# Designing a nanobody against arsenate reductase

The target is arsenate reductase from Carnobacteriaceae: MLVYYGHPTCTTCKRAEKWLDVNNIAYDWKNIKEETPSKELLTQLLENETVTKRRLFNTSGNLYKELGLKDKLDDLTTEEAVAYLINDGMLIRRPFVTNGKEVTVGFKEDQFSEIWG

The starting nanobody, numbered sequentially along its chain: QVQLVESGGGPVEAGGSLRLSCAASGRTYDIRMMAWFRQAPGKEREFLSVLSRYSNTASIADSVKGRFTMSRDPAKITVYLQMNGLKPEDTAVYYCAAARTSYKNDEVPASTLDDWGQGTQVTVSS

A model of the two together, with the target as the first chain:
Amino acid sequence: MLVYYGHPTCTTCKRAEKWLDVNNIAYDWKNIKEETPSKELLTQLLENETVTKRRLFNTSGNLYKELGLKDKLDDLTTEEAVAYLINDGMLIRRPFVTNGKEVTVGFKEDQFSEIWG
Amino acid sequence: QVQLVESGGGPVEAGGSLRLSCAASGRTYDIRMMAWFRQAPGKEREFLSVLSRYSNTASIADSVKGRFTMSRDPAKITVYLQMNGLKPEDTAVYYCAAARTSYKNDEVPASTLDDWGQGTQVTVSS
């Protein structure tokens, strides 16, 4: 069972959700503003270099800009970066999709097909 | 957090048609699929149809395939059950239901649905 973290205002999420539905892939939908991926998972992603900080953060988002994170991001430790992300899920790039082992961030159809298909 | 209201039930003669509607309100973006069930007197709830939020193809129970179809309006917050060729054995309370989990397009158990409407009575006379 996939766990899917998205948000109603996210147009990329709409495309990903449609792809999952059309391809008959089950998922549990969560509002990322109300619930984030675990601290442990986010820490693993950054420590293992599975995703970069730039890829994991919602860098086009209003909150990212308001916090001035563009000037700070490269200097954040993994612990500091994860603290930002769990404190406000709107800082996490959407959709965030996982089966507990694999993770995708954002939506690319070929990536979804390879990993979730 | 999601409220579902069915409408369009009532008496109908055998061979007739009805169109049921289910309007959702509240946290409707959380809805990942909507389903129709029915319950005849003295029987368990029977699955009829399910449609995921962004799919255009519903799964329909074999018992009503060819007579019942499920659809949605373009806004995706109202679903319909078109019932044709109605028979006395279709007499039941018809329920709309919704879930926050999207399951595979197949018959789903009633236990997988999170929110239920109060139901609308359909009575088919001979």

All structures and binding effects here are computed predictions, not experimental findings.

## CDR1, CDR2 and the target's helix

Step 1 changes the nanobody's aspartate 30 to glutamate, arginine 32 to proline, tyrosine 54 to lysine and serine 55 to aspartate. On the target, Asp30 touches Trp29, while Arg32 forms a salt bridge with Glu17 and rests against Tyr27 and Trp29. Tyr54 covers the target's helix at Lys14, Glu17, Lys18 and Asp21, which Ser55 grazes. What these replacements produce is much weaker predicted binding, with no reliable pose. Losing two broad contacts at once is a plausible cause.

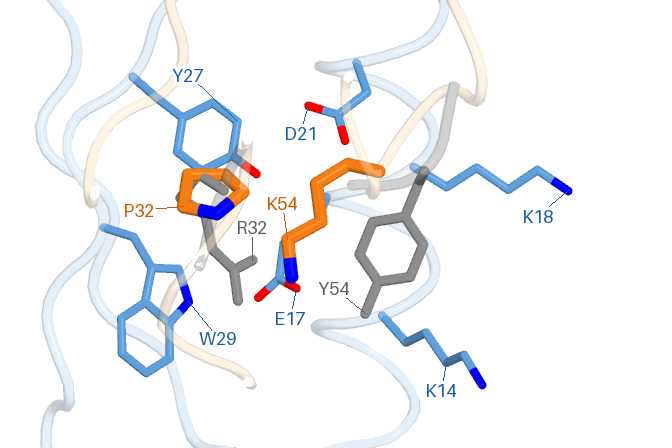
Tyrosine 54 to lysine and arginine 32 to proline, overlaid on the earlier pose, with old side chains gray, new ones orange and target residues, including Glu17, Asp21 and Trp29, blue. Each close-up shows one of several predicted models, with close polar atoms joined by dashes; the description keeps to bonds found in a majority of the models.

Step 2 changes arginine 32 to asparagine, serine 52 to glycine, tyrosine 54 to alanine and threonine 101 to tyrosine. Beyond the contacts of Arg32 and Tyr54, Ser52 touches the target's Asp21, and Thr101 meets its Met1 and hydrogen-bonds to its Asp28. The binder ends up binding far worse in the model, which cannot place it convincingly. The shorter side chains at 32 and 54 probably leave the helix uncovered.

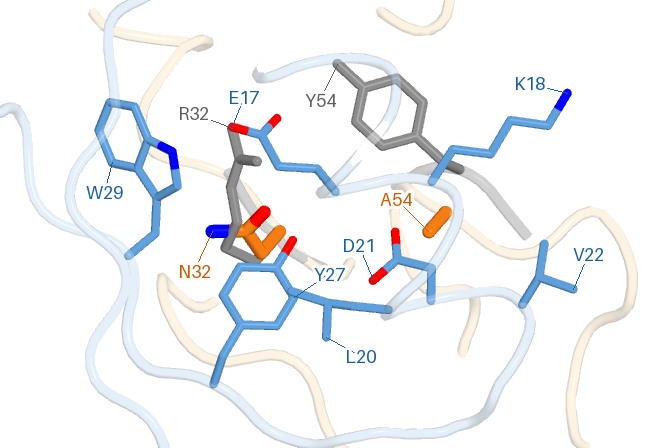
Tyrosine 54 to alanine and arginine 32 to asparagine, overlaid on the earlier pose near the target's Glu17, Asp21 and Trp29.

Step 3 changes aspartate 30 to glycine, tyrosine 54 to histidine, tyrosine 103 to lysine and asparagine 105 to threonine. Tyr103 lies against the target's Met1, and Asn105 makes a backbone hydrogen bond to its Asn24. Per the model, this set probably lowers affinity sharply, and the docking is uncertain. Arg32 remains, so it cannot suffice alone; histidine may be too small at 54.

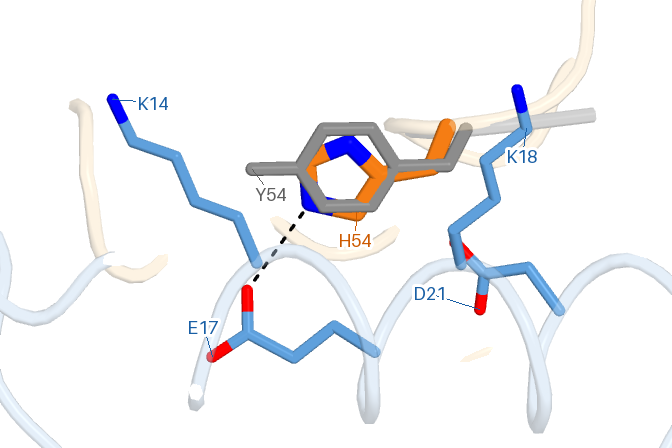
Tyrosine 54 to histidine beside the target's Lys14, Glu17, Lys18 and Asp21.

## CDR3 and the target's strand

Step 4, still from the starting sequence, changes aspartate 30 to glutamate, threonine 101 to arginine, serine 102 to alanine and asparagine 105 to tyrosine. Ser102 hydrogen-bonds to the target's Asp21 and pairs backbones with its Tyr27, next to where Thr101 meets Asp28. The result is tighter predicted binding, and this becomes the working design.

Arg101 forms a salt bridge with the target's Asp28, while Ala102 and Tyr105 preserve the backbone bonds. The new charge pairing may outweigh several costs: the binder's Tyr29 loses its hydrogen bond to the target's Glu17, Ala102 cannot bond to Asp21, and Glu30 sits near the target's like-charged Glu34.

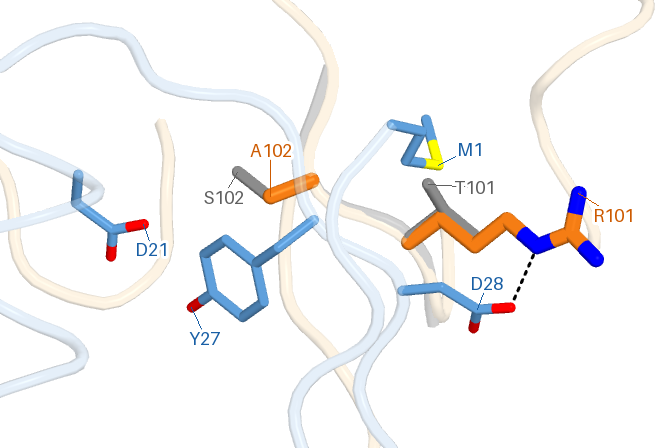
Serine 102 to alanine and threonine 101 to arginine, with the target's Met1, Asp21, Tyr27 and Asp28.

Step 5 changes serine 52 to alanine, aspartate 106 to serine and alanine 110 to valine. Only Ser52 has a steady contact, with the target's Asp21. The binder is expected to bind about as well as before, and the working design stays. Ala52 makes the same contact, suggesting that the hydroxyl is dispensable.

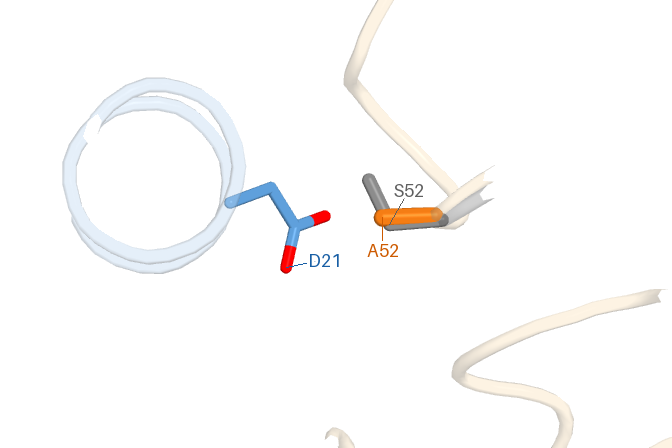
Serine 52 to alanine beside the target's Asp21.

## Around the target's Trp29

Step 6 changes tyrosine 29 to leucine, arginine 32 to histidine and arginine 100 to phenylalanine. Tyr29 rests on the target's Pro8 and Trp29, and Arg100 brushes its Asp28 and Trp29. The model says affinity probably falls steeply, and offers no trustworthy pose. Histidine lacks arginine's reach and dependable charge, which may matter at the target's Glu17.

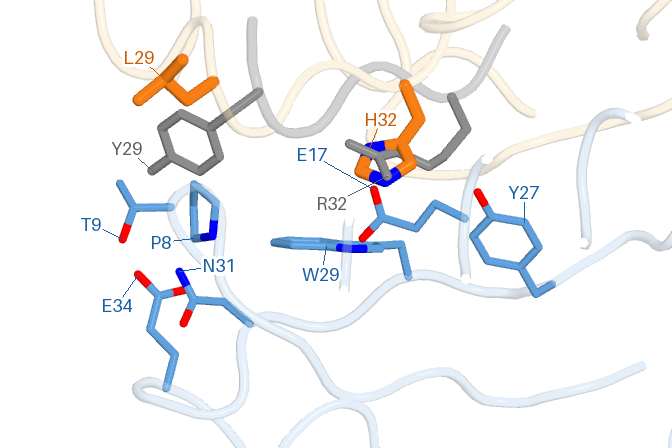
Arginine 32 to histidine and tyrosine 29 to leucine near the target's Pro8, Glu17 and Trp29.

Step 7 changes arginine 27 to asparagine, arginine 32 to tryptophan, serine 52 to threonine and tyrosine 103 to tryptophan. Arg27 forms a salt bridge with the target's Glu34, as Arg32 does with Glu17. These replacements produce far weaker computed binding and an unresolved placement. Neither salt bridge can survive, and aromatic bulk seems no substitute.

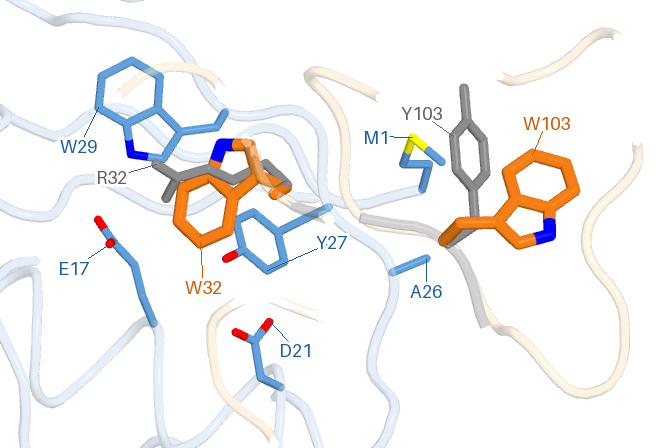
Arginine 32 and tyrosine 103 each changed to tryptophan, overlaid on the earlier pose near the target's Met1, Glu17 and Trp29.

Step 8 changes tyrosine 29 to serine, serine 52 to glycine and tyrosine 105 to leucine. The old residues touch the target at Pro8 and Trp29, at Asp21 and at Asn24, respectively. The binder ends up much worse in predicted binding. Ser29 reaches only Pro8, Gly52 scarcely meets Asp21, Leu105 loses its hold, and Arg101 packs less against Asp28. New contacts from the binder's Glu30 and Arg100 to the target's Trp29 apparently cannot offset these losses.

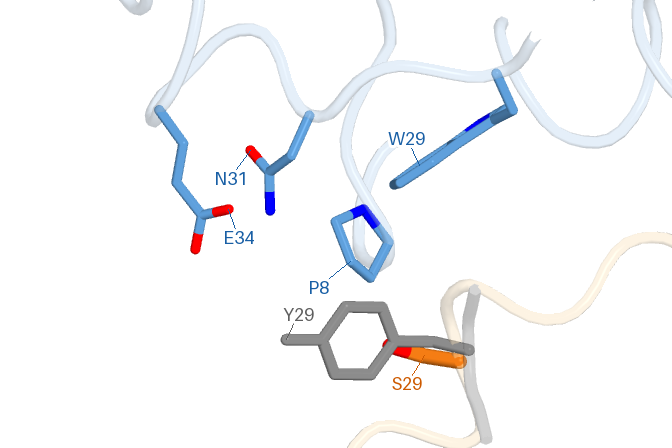
Tyrosine 29 to serine near the target's Pro8 and Trp29.

## The helix and the Asn24 loop

Step 9 changes serine 52 to histidine, tyrosine 103 to tryptophan and lysine 104 to glutamine. The originals lie against the target's Asp21, Met1 and Asn24, respectively. Modelled affinity probably drops a long way. Trp103 still meets Met1, but His52 and Gln104 only skim their partners, which may explain the decline. The binder's Glu30 and Arg100 again gain contacts with the target's Trp29.

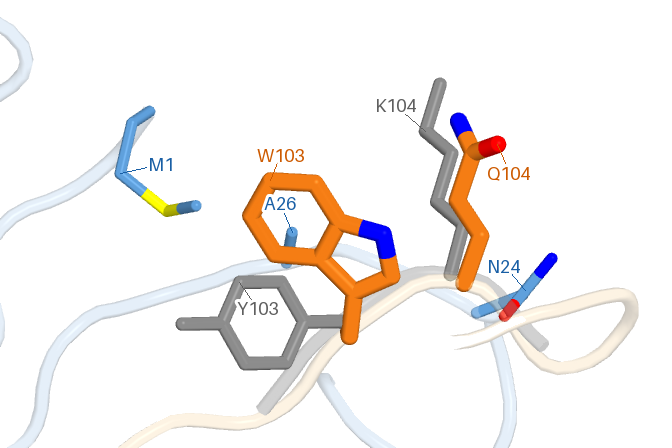
Tyrosine 103 to tryptophan and lysine 104 to glutamine, with the target's Met1, Asn24 and Ala26.

Step 10 changes arginine 32 to threonine, tyrosine 54 to glutamine, alanine 102 to valine and tyrosine 105 to serine. These residues hold the target's Glu17, helix face, Tyr27 and Asn24, respectively. What follows is much weaker predicted binding, without a dependable pose. Giving up both Arg32 and Tyr54 is again a likely reason.

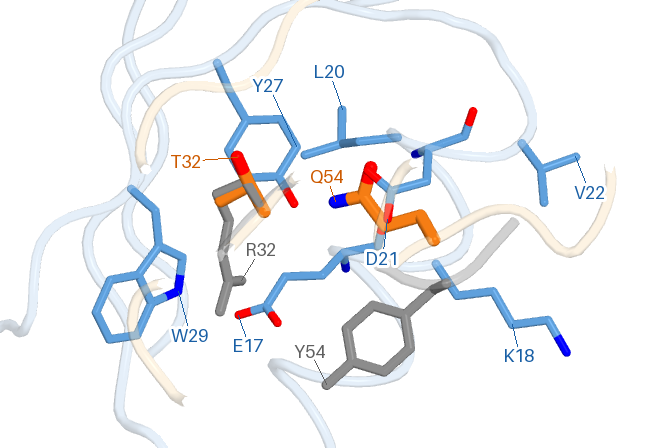
Tyrosine 54 to glutamine and arginine 32 to threonine, overlaid on the earlier pose near the target's Glu17, Asp21 and Trp29.

Step 11 changes tyrosine 54 to tryptophan, arginine 101 to glutamine, tyrosine 103 to arginine and tyrosine 105 to lysine. The old side chains or their backbones meet the target's helix, Asp28, Met1 and Asn24, respectively. The binder is predicted to bind about as well as before, so the working design stands.

Trp54 covers the helix, reaching the target's Lys14 and hydrogen-bonding to its Glu17, and Lys105 keeps the backbone bond. Gln101 loses the salt bridge and Arg103 leaves the target's Met1. Gains and losses may cancel, but a large aromatic appears to suit position 54.

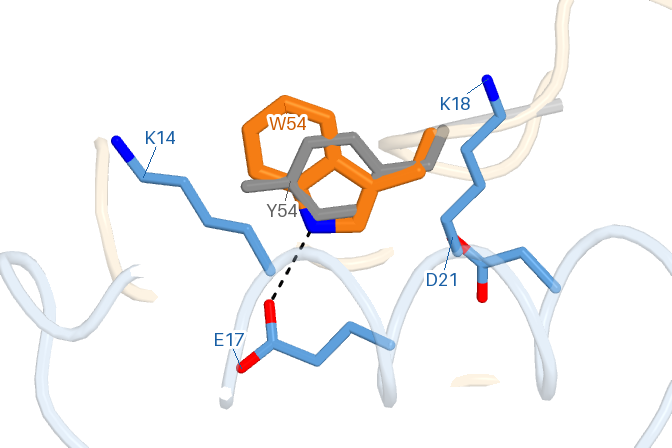
Tyrosine 54 to tryptophan against the target's Lys14, Glu17, Lys18 and Asp21.

Step 12 changes glutamate 30 to methionine, lysine 104 to arginine and tyrosine 105 to valine. Glu30 sits near the target's Glu34, and the other two engage its Asn24. Per the model, the trio probably boosts affinity, and it becomes the working design.

Met30 removes the like-charge pairing and just grazes the target's Trp29. The target's Asn24 gains hydrogen bonds from Arg104, to its backbone, and from Asp106, while Val105 retains its own. The binder's Ser55 also settles against the target's Asp21. Both reduced repulsion and the richer bond network could contribute.

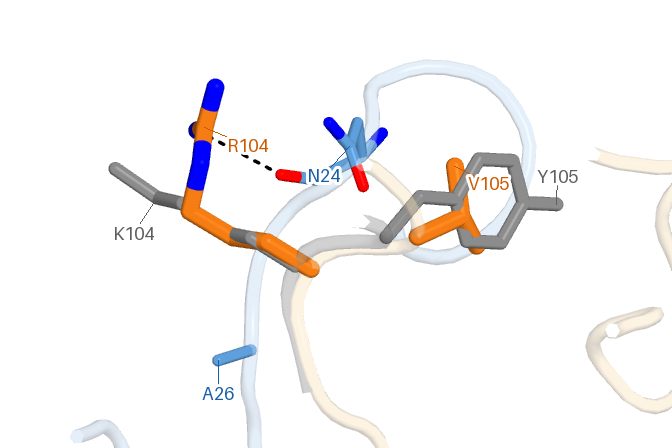
Lysine 104 to arginine and tyrosine 105 to valine beside the target's Asn24 and Ala26.

Step 13 changes arginine 27 to phenylalanine, serine 52 to asparagine, tyrosine 103 to glutamine and arginine 104 to tyrosine. The originals contact the target's Glu34, Asp21, Met1 and Asn24, respectively. The outcome is far weaker computed binding, with no clear docking. Removing both arginines plausibly loosens two separate parts of the interface.

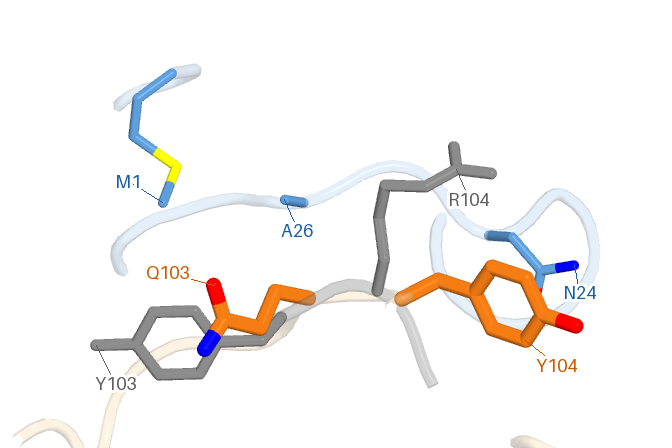
Arginine 104 to tyrosine and tyrosine 103 to glutamine near the target's Met1, Asn24 and Ala26.

Step 14 changes arginine 100 to lysine, valine 105 to tyrosine and alanine 110 to valine. Arg100 grazes the target's Trp29, Val105 bonds to its Asn24, and Ala110 has no steady partner. The binder ends up binding worse in the prediction. Lys100 and Val110 add little. Tyr105 keeps the backbone bond, but Arg104 and Asp106 lose their hydrogen bonds to the target's Asn24, perhaps because the larger ring shifts the loop.

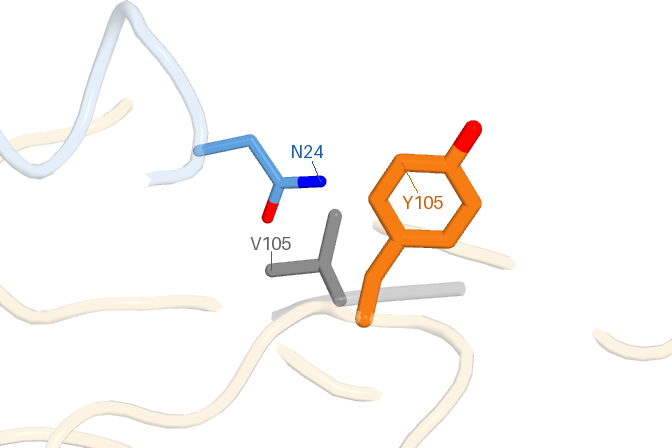
Valine 105 to tyrosine beside the target's Asn24.

## Along the target's Tyr27, Asp28 and Trp29

Step 15 changes arginine 32 to asparagine, arginine 100 to leucine, arginine 101 to phenylalanine and alanine 102 to isoleucine. All four touch this target strand, with Arg32 and Arg101 also supplying salt bridges. The model suggests a severe loss of affinity and finds no credible pose. Stripping positive charge from an acidic surface is a likely cause.

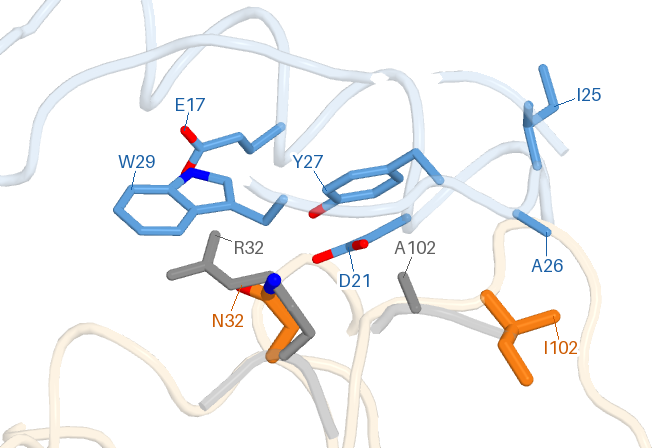
Alanine 102 to isoleucine and arginine 32 to asparagine, overlaid on the earlier pose near the target's Glu17, Tyr27 and Trp29.

Step 16 changes tyrosine 29 to isoleucine, methionine 30 to phenylalanine, arginine 32 to isoleucine and serine 52 to asparagine. The first three border the target's Trp29, and Ser52 touches its Asp21. What they produce is much weaker predicted binding and an uncertain placement. Hydrophobic side chains apparently cannot replace Tyr29's ring and Arg32's charge together.

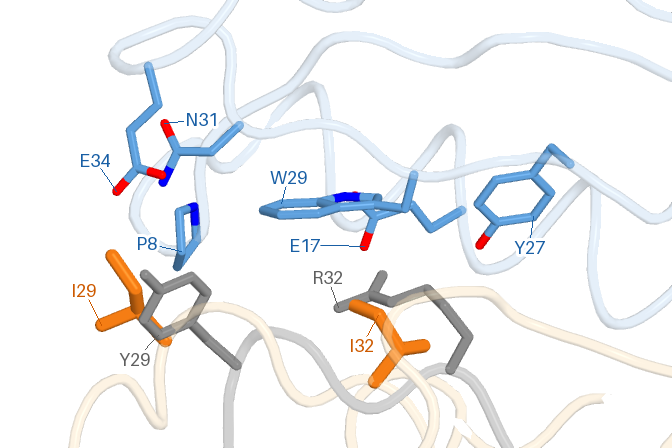
Tyrosine 29 and arginine 32 each changed to isoleucine near the target's Pro8, Glu17 and Trp29.

## What the target wants

The best design overall comes from step 12. It carries Met30, Arg101, Ala102, Arg104 and Val105, and has a confidently modelled interface and better predicted binding than the start.

Its sequence is: QVQLVESGGGPVEAGGSLRLSCAASGRTYMIRMMAWFRQAPGKEREFLSVLSRYSNTASIADSVKGRFTMSRDPAKITVYLQMNGLKPEDTAVYYCAAARRAYRVDEVPASTLDDWGQGTQVTVSS

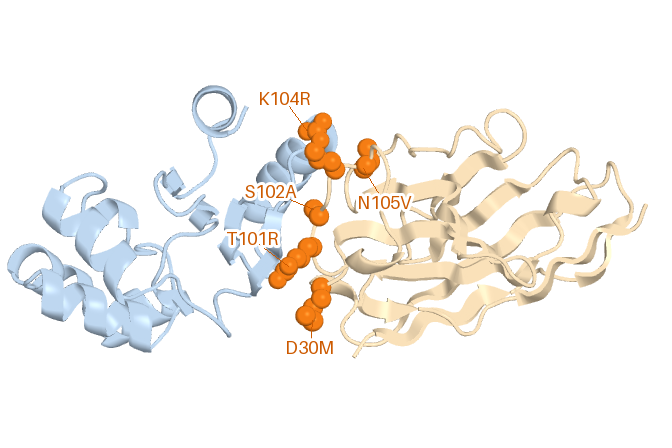
The final complex, with the target pale blue, the binder pale orange and side chains that differ from the start as orange spheres.

Because replacements always come in groups, individual roles remain inferences. The predictions favor keeping the binder's Arg32 against the target's Glu17, Tyr27 and Trp29, since every variant without it fares far worse. They also favor tyrosine at 29 over the target's Pro8 and Trp29, tyrosine or tryptophan at 54 across its helix, and a small serine or alanine at 52 beside its Asp21.

Arginines at 27 and 101 suit the target's Glu34 and Asp28, though the latter can be traded away alongside other changes. A small residue at 102 accommodates backbone pairing with the target's Tyr27, and Arg104, Val105 and Asp106 together grip its Asn24. The predictions argue against acidic side chains near the target's Glu34, shrinking the aromatics at 29 and 54, and exchanging salt bridges for hydrophobic bulk.